User: The target is a cupin domain-containing (S)-ureidoglycine aminohydrolase protein from Pseudomonadota: MKDQATAPAFVLFGQPEVEKVTKPTTERLVSGEAKEGVWLYCDDAQTGSKFGQWDCTEGRFRVTMEGYTEFCHILEGEAEITVLASGETRTVKAGDSFVMQAGLEMEWHVPRYIRKSFVVSSLV

The starting minibinder has 88 residues: LKKDKKYSEEELDEYMDELLEEVMEAFKKVNPDPRKIRRARRRLERIYRQAVSAFILLSGSGGRYTYEEIMDLARQLKEQLLRAAREN

Co-folded model of the target and the binder:
Amino acid sequence: MKDQATAPAFVLFGQPEVEKVTKPTTERLVSGEAKEGVWLYCDDAQTGSKFGQWDCTEGRFRVTMEGYTEFCHILEGEAEITVLASGETRTVKAGDSFVMQAGLEMEWHVPRYIRKSFVVSSLV
Amino acid sequence: LKKDKKYSEEELDEYMDELLEEVMEAFKKVNPDPRKIRRARRRLERIYRQAVSAFILLSGSGGRYTYEEIMDLARQLKEQLLRAAREN
């Protein structure tokens, strides 16, 4: 079923609650478990944007931004992000906001747990 | 579904549509009121769309899905749909 309907005009995360969808990280996993979950609050086909929250348990895993750009705001916890091209590592923690542009290749290390709000926008 | 085949997003949607219809058929058996059926279908379709879209986002597999991935989503979606159907 593909939904081409207009997304709701106003969406408050958490009211109403949505069900979390989870997935264990397998092929991208470097170490630990890195169990990911998403609460998808808005999927706007008109803009190609998806809005929600994501969390992840302890682990180290690879991320490649294929065909989309993502805004993140960290709500809880922390992660170390290593950019593969440069080898540089940055820490993100609760209160931080950042963007991951299409084409970025990274390794994330979540030492305990992290949760974020996000917007993923597909390239046209 | 065959365990060693990779599936398209369209095939994923078709399989998940079958799950939605199974839940709706069970709901109709005990809730014959057409207005309740329409409300339930709208609610379950919203849950369906959210869950499938969230799963696609998490998968990052370029529109190809394994049997294991589809069965995992099917389990989660069926649980969500049945819970929603019972609550109304």

Where do they meet?

Expert: Mainly on the target's strands. Binder helix 2 lays A54, F55, L57 and L58 across a surface that includes target V21, V38, F118 and V120, while its S53 hydrogen-bonds to target D43 and K50. Helix 3 follows the target stretch from E19 to K23. All structures and binding effects here are computed, not measured.

User: Is predicted binding preserved, improved or reduced following R49K+F55Y?

Expert: Improved, and this becomes the running best. In binder helix 2, Y55 keeps phenylalanine's packing against target V21 and also reaches K23. K49 gives up arginine's salt bridge to target D3. Tyrosine's longer reach plausibly helps, though the substitutions are not separated.

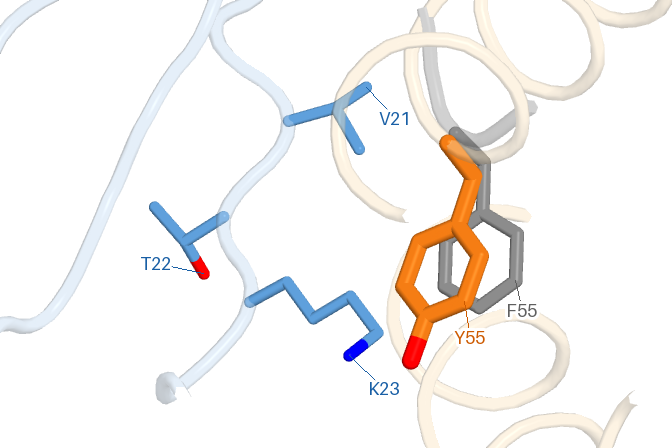
F55Y beside target V21, T22 and K23, with the old side chain gray, the new one orange and target residues blue. Each close-up shows one of several predicted models, with close polar atoms joined by dashes; only those that persist from model to model count as bonds in the text.

User: Can E9R+E45R+Y55F+S59I be regarded as beneficial?

Expert: No, it is predicted to be detrimental. Binder F55 retains target V21 but loses K23, and binder E69 loses its salt bridge to that lysine. The other new side chains make little or no contact, so weaker engagement of K23 is a likely cause.

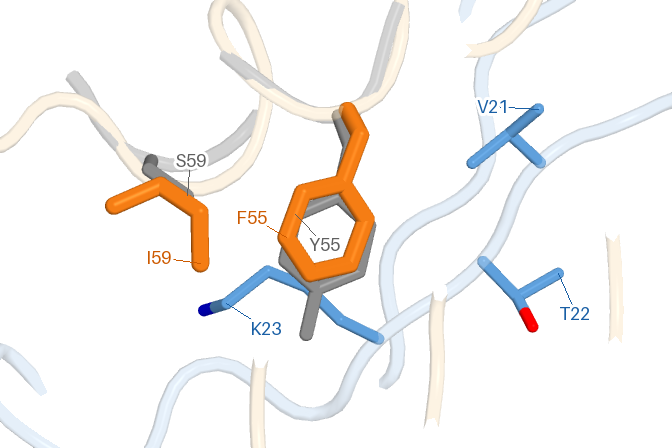
Y55F and S59I near target V21, T22 and K23.

User: Would you expect I56V+L57F+E69H+R83M to loosen the binder's hold?

Expert: Yes, greatly. Binder helix 3 loses its salt bridges from E69 to target K23 and from R83 to target E19, though H69 hydrogen-bonds to target E27. The larger F57 touches more of the target, but neighboring binder S53, A54 and L58 shed contacts, suggesting crowding.

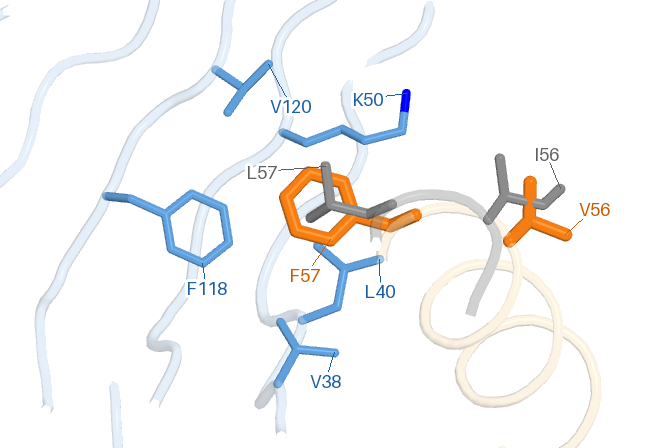
L57F and I56V with target V38, L40, K50, F118 and V120.

User: Is E45Q+K49L+S53Q+D72M a gain-of-affinity variant?

Expert: No, predicted affinity falls sharply, and no reliable binding arrangement emerges. Of the replaced binder residues, only S53 is firmly engaged. Glutamine may be too long to reproduce its hydrogen bonds to target D43 and K50.

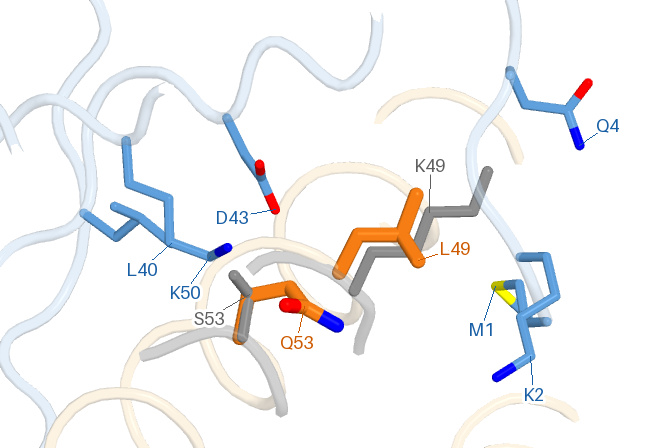
S53Q and K49L with target M1, K2, Q4, L40, D43 and K50.

User: Would E45D+L58D+E69Y+Q76F bind better or worse than the running best?

Expert: Far worse in the prediction, which cannot place the binder with confidence. Binder L58 normally nestles between target stretches V21 to K23 and E36 to V38, where burying aspartate's charge should be costly. The variant also removes binder E69's charge and Q76's hydrogen bonds to target T22.

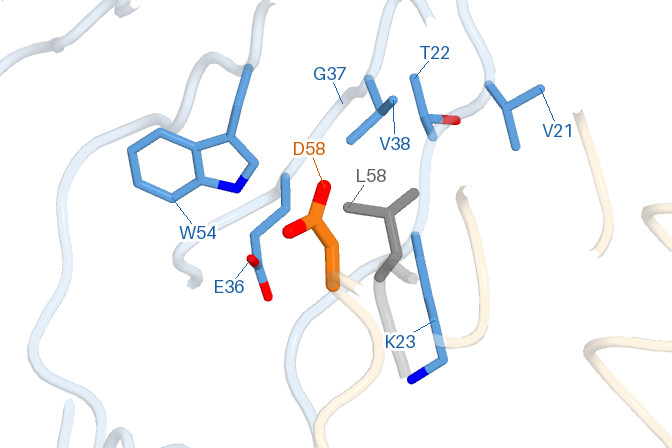
L58D, laid onto the earlier design's pose, with target V21 to K23, E36 to V38 and W54.

User: Does R43E+N88I weaken or strengthen binding?

Expert: Neither; predicted binding is steady, and the running best stays. Binder positions 43, in helix 2, and 88, at the chain's end, have no lasting target contact before or after, which probably explains why even a charge reversal is tolerated.

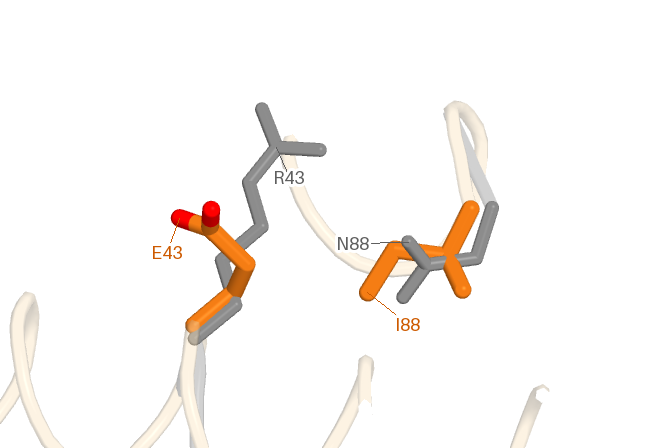
R43E and N88I, with no target residue close enough to draw.

User: Is binding preserved, improved or reduced following A54M+S61K+D72Y+Q80W?

Expert: Greatly reduced, by prediction, with the docking left uncertain. Binder A54 fits against target V21, V38 and L40, possibly leaving little room for methionine. Bulky rings also arrive at binder positions 72 and 80, so the blame cannot be assigned.

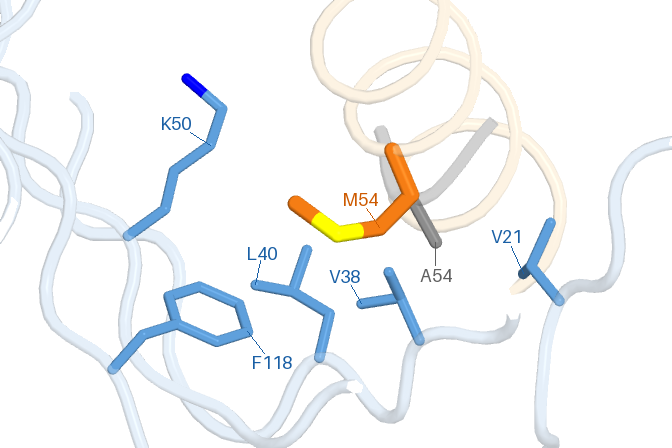
A54M with target V21, V38, L40, K50 and F118.

User: Can Q50H+E69N be regarded as beneficial?

Expert: No, it is predicted to be inconsequential and is not kept. Binder position 50 trades packing on target V18 for packing on E19 and a hydrogen bond to the L40 backbone. That may offset losing the bonds from binder E69 to target K23 and from binder S53 to target K50. Neither appears indispensable.

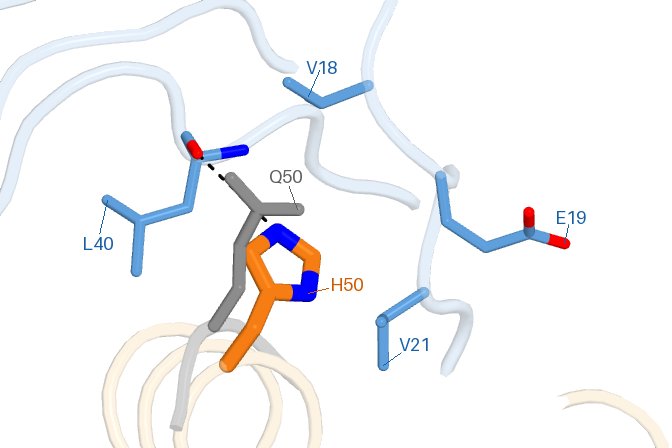
Q50H with target V18, E19, V21 and L40.

User: Would you expect L57I+L58K+E69Y+Q76L to loosen the hold?

Expert: Yes, severely, and the modelled complex is unreliable. Binder position 58 again receives a charge, now positive, where leucine packs against target V21 and V38. That suggests a need for a nonpolar side chain, although both charged variants also replace binder E69 and Q76.

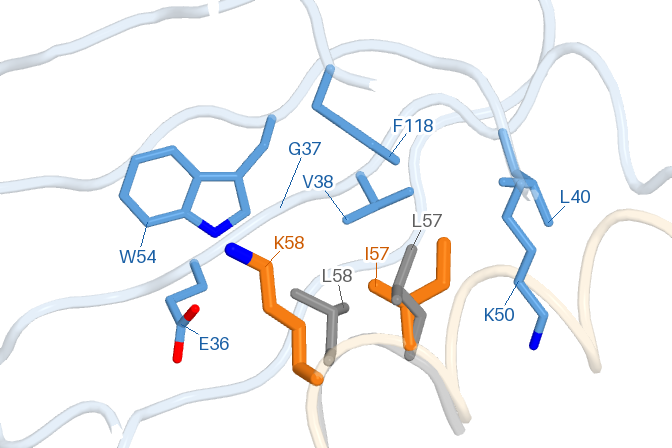
L58K and L57I, laid onto the earlier design's pose, with target E36 to V38, L40, K50, W54 and F118.

User: Is Y55F+S61F+Q76N+R83D a gain-of-affinity variant?

Expert: No, predicted affinity drops steeply, with no trustworthy placement. Binder D83 would offer target E19 a like charge in place of a salt bridge, and N76 may be too short to reach target T22. Binder position 55 also loses its hydroxyl.

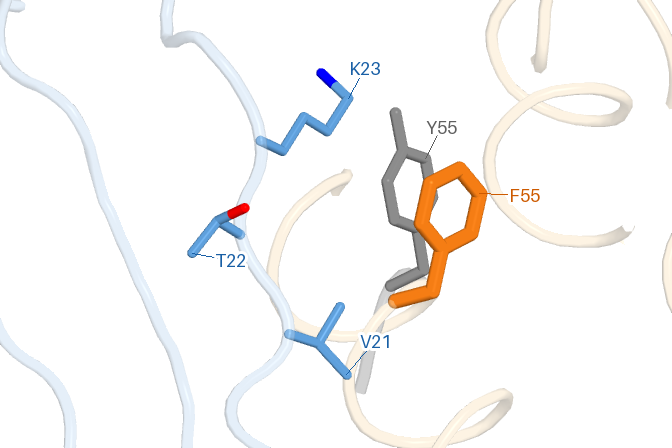
Y55F near target V21, T22 and K23.

User: Would E45F+K49F+Y55S+Q76L bind better or worse than the running best?

Expert: It is predicted to be far worse, and how it would dock is unclear. Binder S55 lacks the ring that covers target V21 and K23, while leucine at 76 cannot hydrogen-bond through its side chain. Both seem likelier causes than the peripheral binder positions 45 and 49.

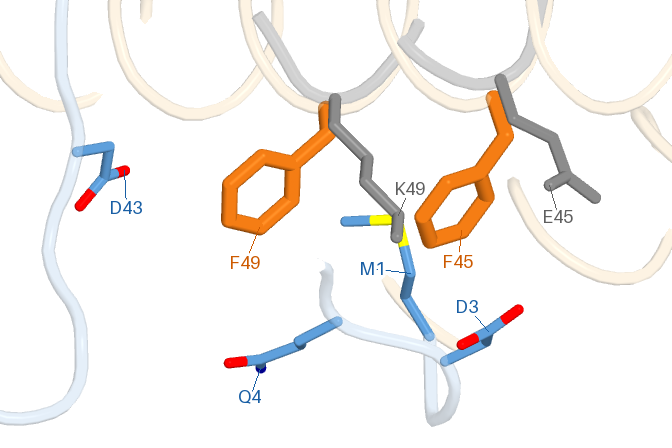
K49F and E45F with target M1, D3, Q4 and D43.

User: Does L57I+S59A+S61G+Q80D weaken or strengthen binding?

Expert: It weakens predicted binding. Binder I57 keeps target F118 and picks up K50 but loses V120, while D80 puts a negative charge beside target E19. These changes may outweigh binder A59's new packing against target K23.

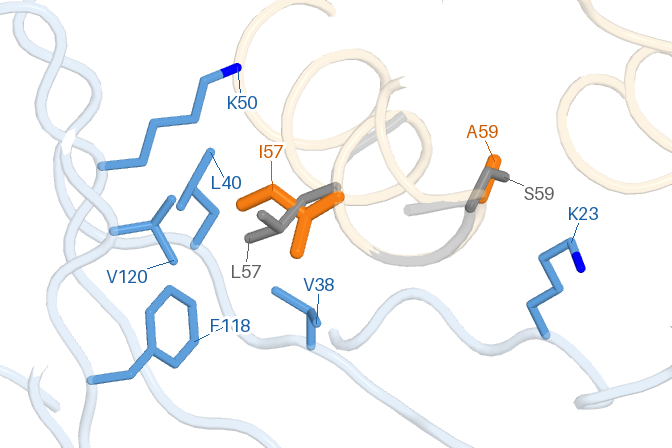
L57I and S59A with target K23, V38, L40, K50, F118 and V120.

User: Is binding preserved, improved or reduced following S59W+Q76M?

Expert: Predicted binding is much reduced, with no convincing bound structure. Methionine cannot replace binder Q76's hydrogen bonds to target T22 and its backbone. Tryptophan may also be too large where binder S59 just grazes target K23.

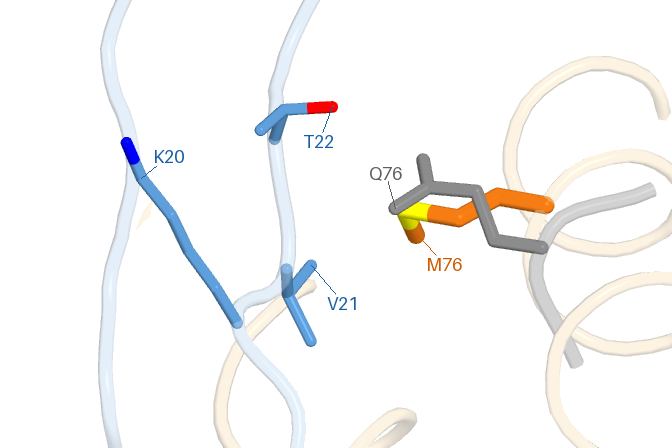
Q76M beside target K20, V21 and T22.

User: Can D17R+M24V+Q80M+N88I be regarded as beneficial?

Expert: Yes, it is predicted to be beneficial and becomes the running best. In binder helix 3, M80 keeps glutamine's packing on target E19 and adds V21, a valine suited to methionine's flexible, nonpolar chain. The other substituted positions make no persistent target contact, so Q80M is the likeliest contributor, though it is not isolated.

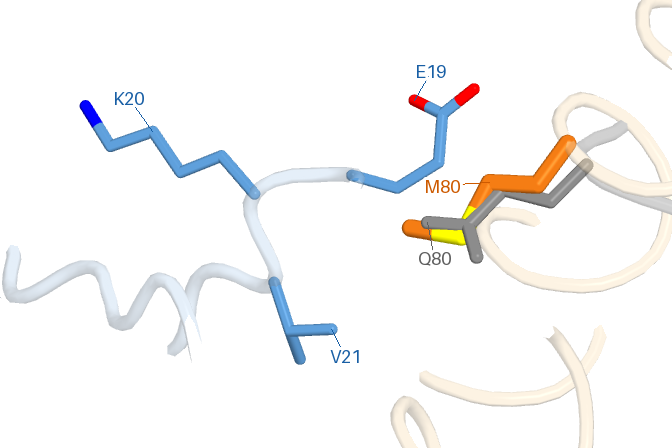
Q80M beside target E19, K20 and V21.

User: Would you expect A54M+M80R to loosen the hold?

Expert: Yes, considerably. Binder R80 gains a salt bridge to target E19 and hydrogen bonds to the nearby backbone, but leaves V21. Binder M54 touches the same residues as alanine, yet S53 loses its hydrogen bonds and L57 loses target V120. The extra bulk may be prying helix 2 away.

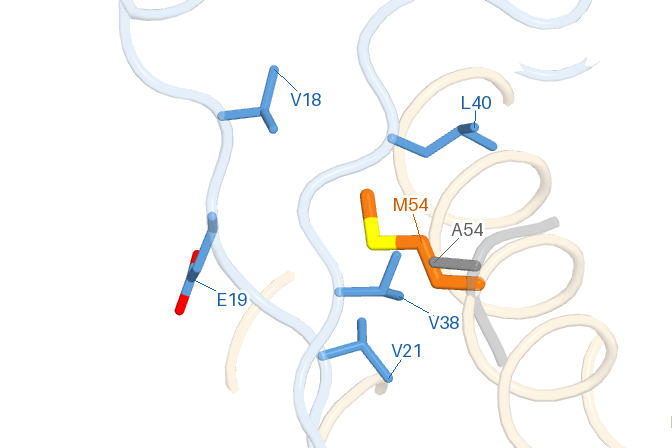
A54M with target V18, E19, V21, V38 and L40.

User: Is A51K+A54Y+S59E+E69H a gain-of-affinity variant?

Expert: No, expected affinity is far lower, and the binder's position is unresolved. Tyrosine at binder position 54 fits the pattern of large residues faring poorly against target V21, V38 and L40. However, binder K51 also brings a charge near that V21, and E69's charge is gone.

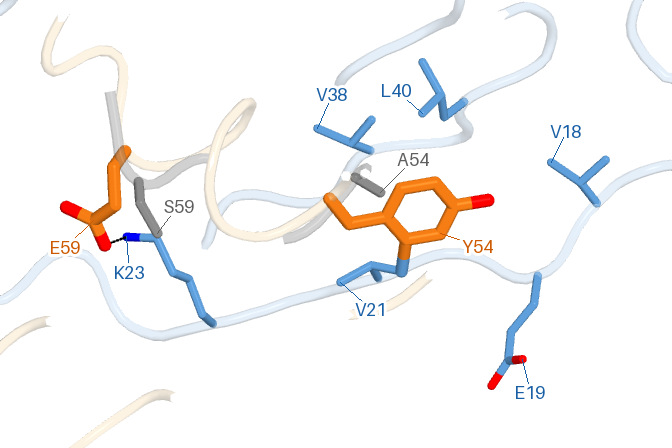
A54Y and S59E with target V18, E19, V21, K23, V38 and L40.

User: Would A51P+L57A+S59N+R83W bind better or worse than the running best?

Expert: Far worse, as modelled. Binder A57 is too short to reach target F118 and V120, W83 loses the salt bridge to target E19, and P51 may distort helix 2. New polar contacts, including binder N59 to target K23, apparently cannot compensate.

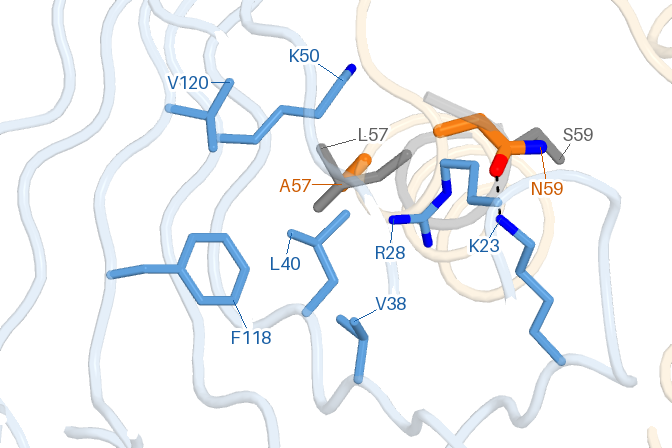
L57A and S59N with target K23, R28, V38, L40, K50, F118 and V120.

User: Does L20M+K49R+L57F+S59P weaken or strengthen binding?

Expert: It is predicted to weaken it. Binder F57 adds target V38, P59 packs against target R28, and hydrogen bonds form to target K23. Yet binder S53 loses its hydrogen bonds and A54 loses V38. As in the earlier L57F variant, the ring may displace its neighbors, though proline could also reshape the helix.

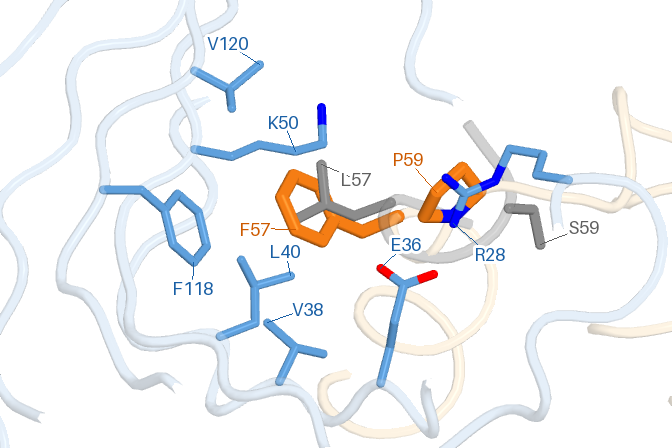
L57F and S59P with target R28, E36, V38, L40, K50, F118 and V120.

User: Which design is best overall?

Expert: The one carrying R49K+F55Y and D17R+M24V+Q80M+N88I, predicted to bind far better than the start, with a confidently modelled interface: LKKDKKYSEEELDEYMRELLEEVVEAFKKVNPDPRKIRRARRRLERIYKQAVSAYILLSGSGGRYTYEEIMDLARQLKEMLLRAAREI

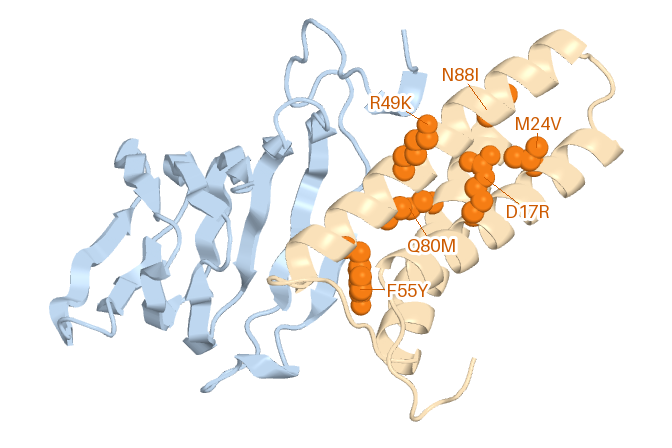
The final complex, with the target pale blue, the binder pale orange and side chains that differ from the start as orange spheres.

User: What does this target want from a binder?

Expert: The predictions favor a closely fitted, largely nonpolar face on binder helix 2: small A54 against target V21, V38 and L40, L57 against F118 and V120, and L58 between the V21 and V38 strands. At the edges, they favor binder Y55 across target V21 and K23, and M80 across target E19 and V21.

Favored polar partners are binder S53 for target D43 and K50, Q76 for target T22, and R83 for target E19. Binder E69 suits target K23, although asparagine is tolerated alongside Q50H.

They disfavor bulk at binder position 54, charge at 58, acids near target E19, and replacing L57 or Q76. Because substitutions always come in groups, these preferences are inferences. Extra contacts offer no predicted gain in the variants where the central packing and hydrogen bonds slip.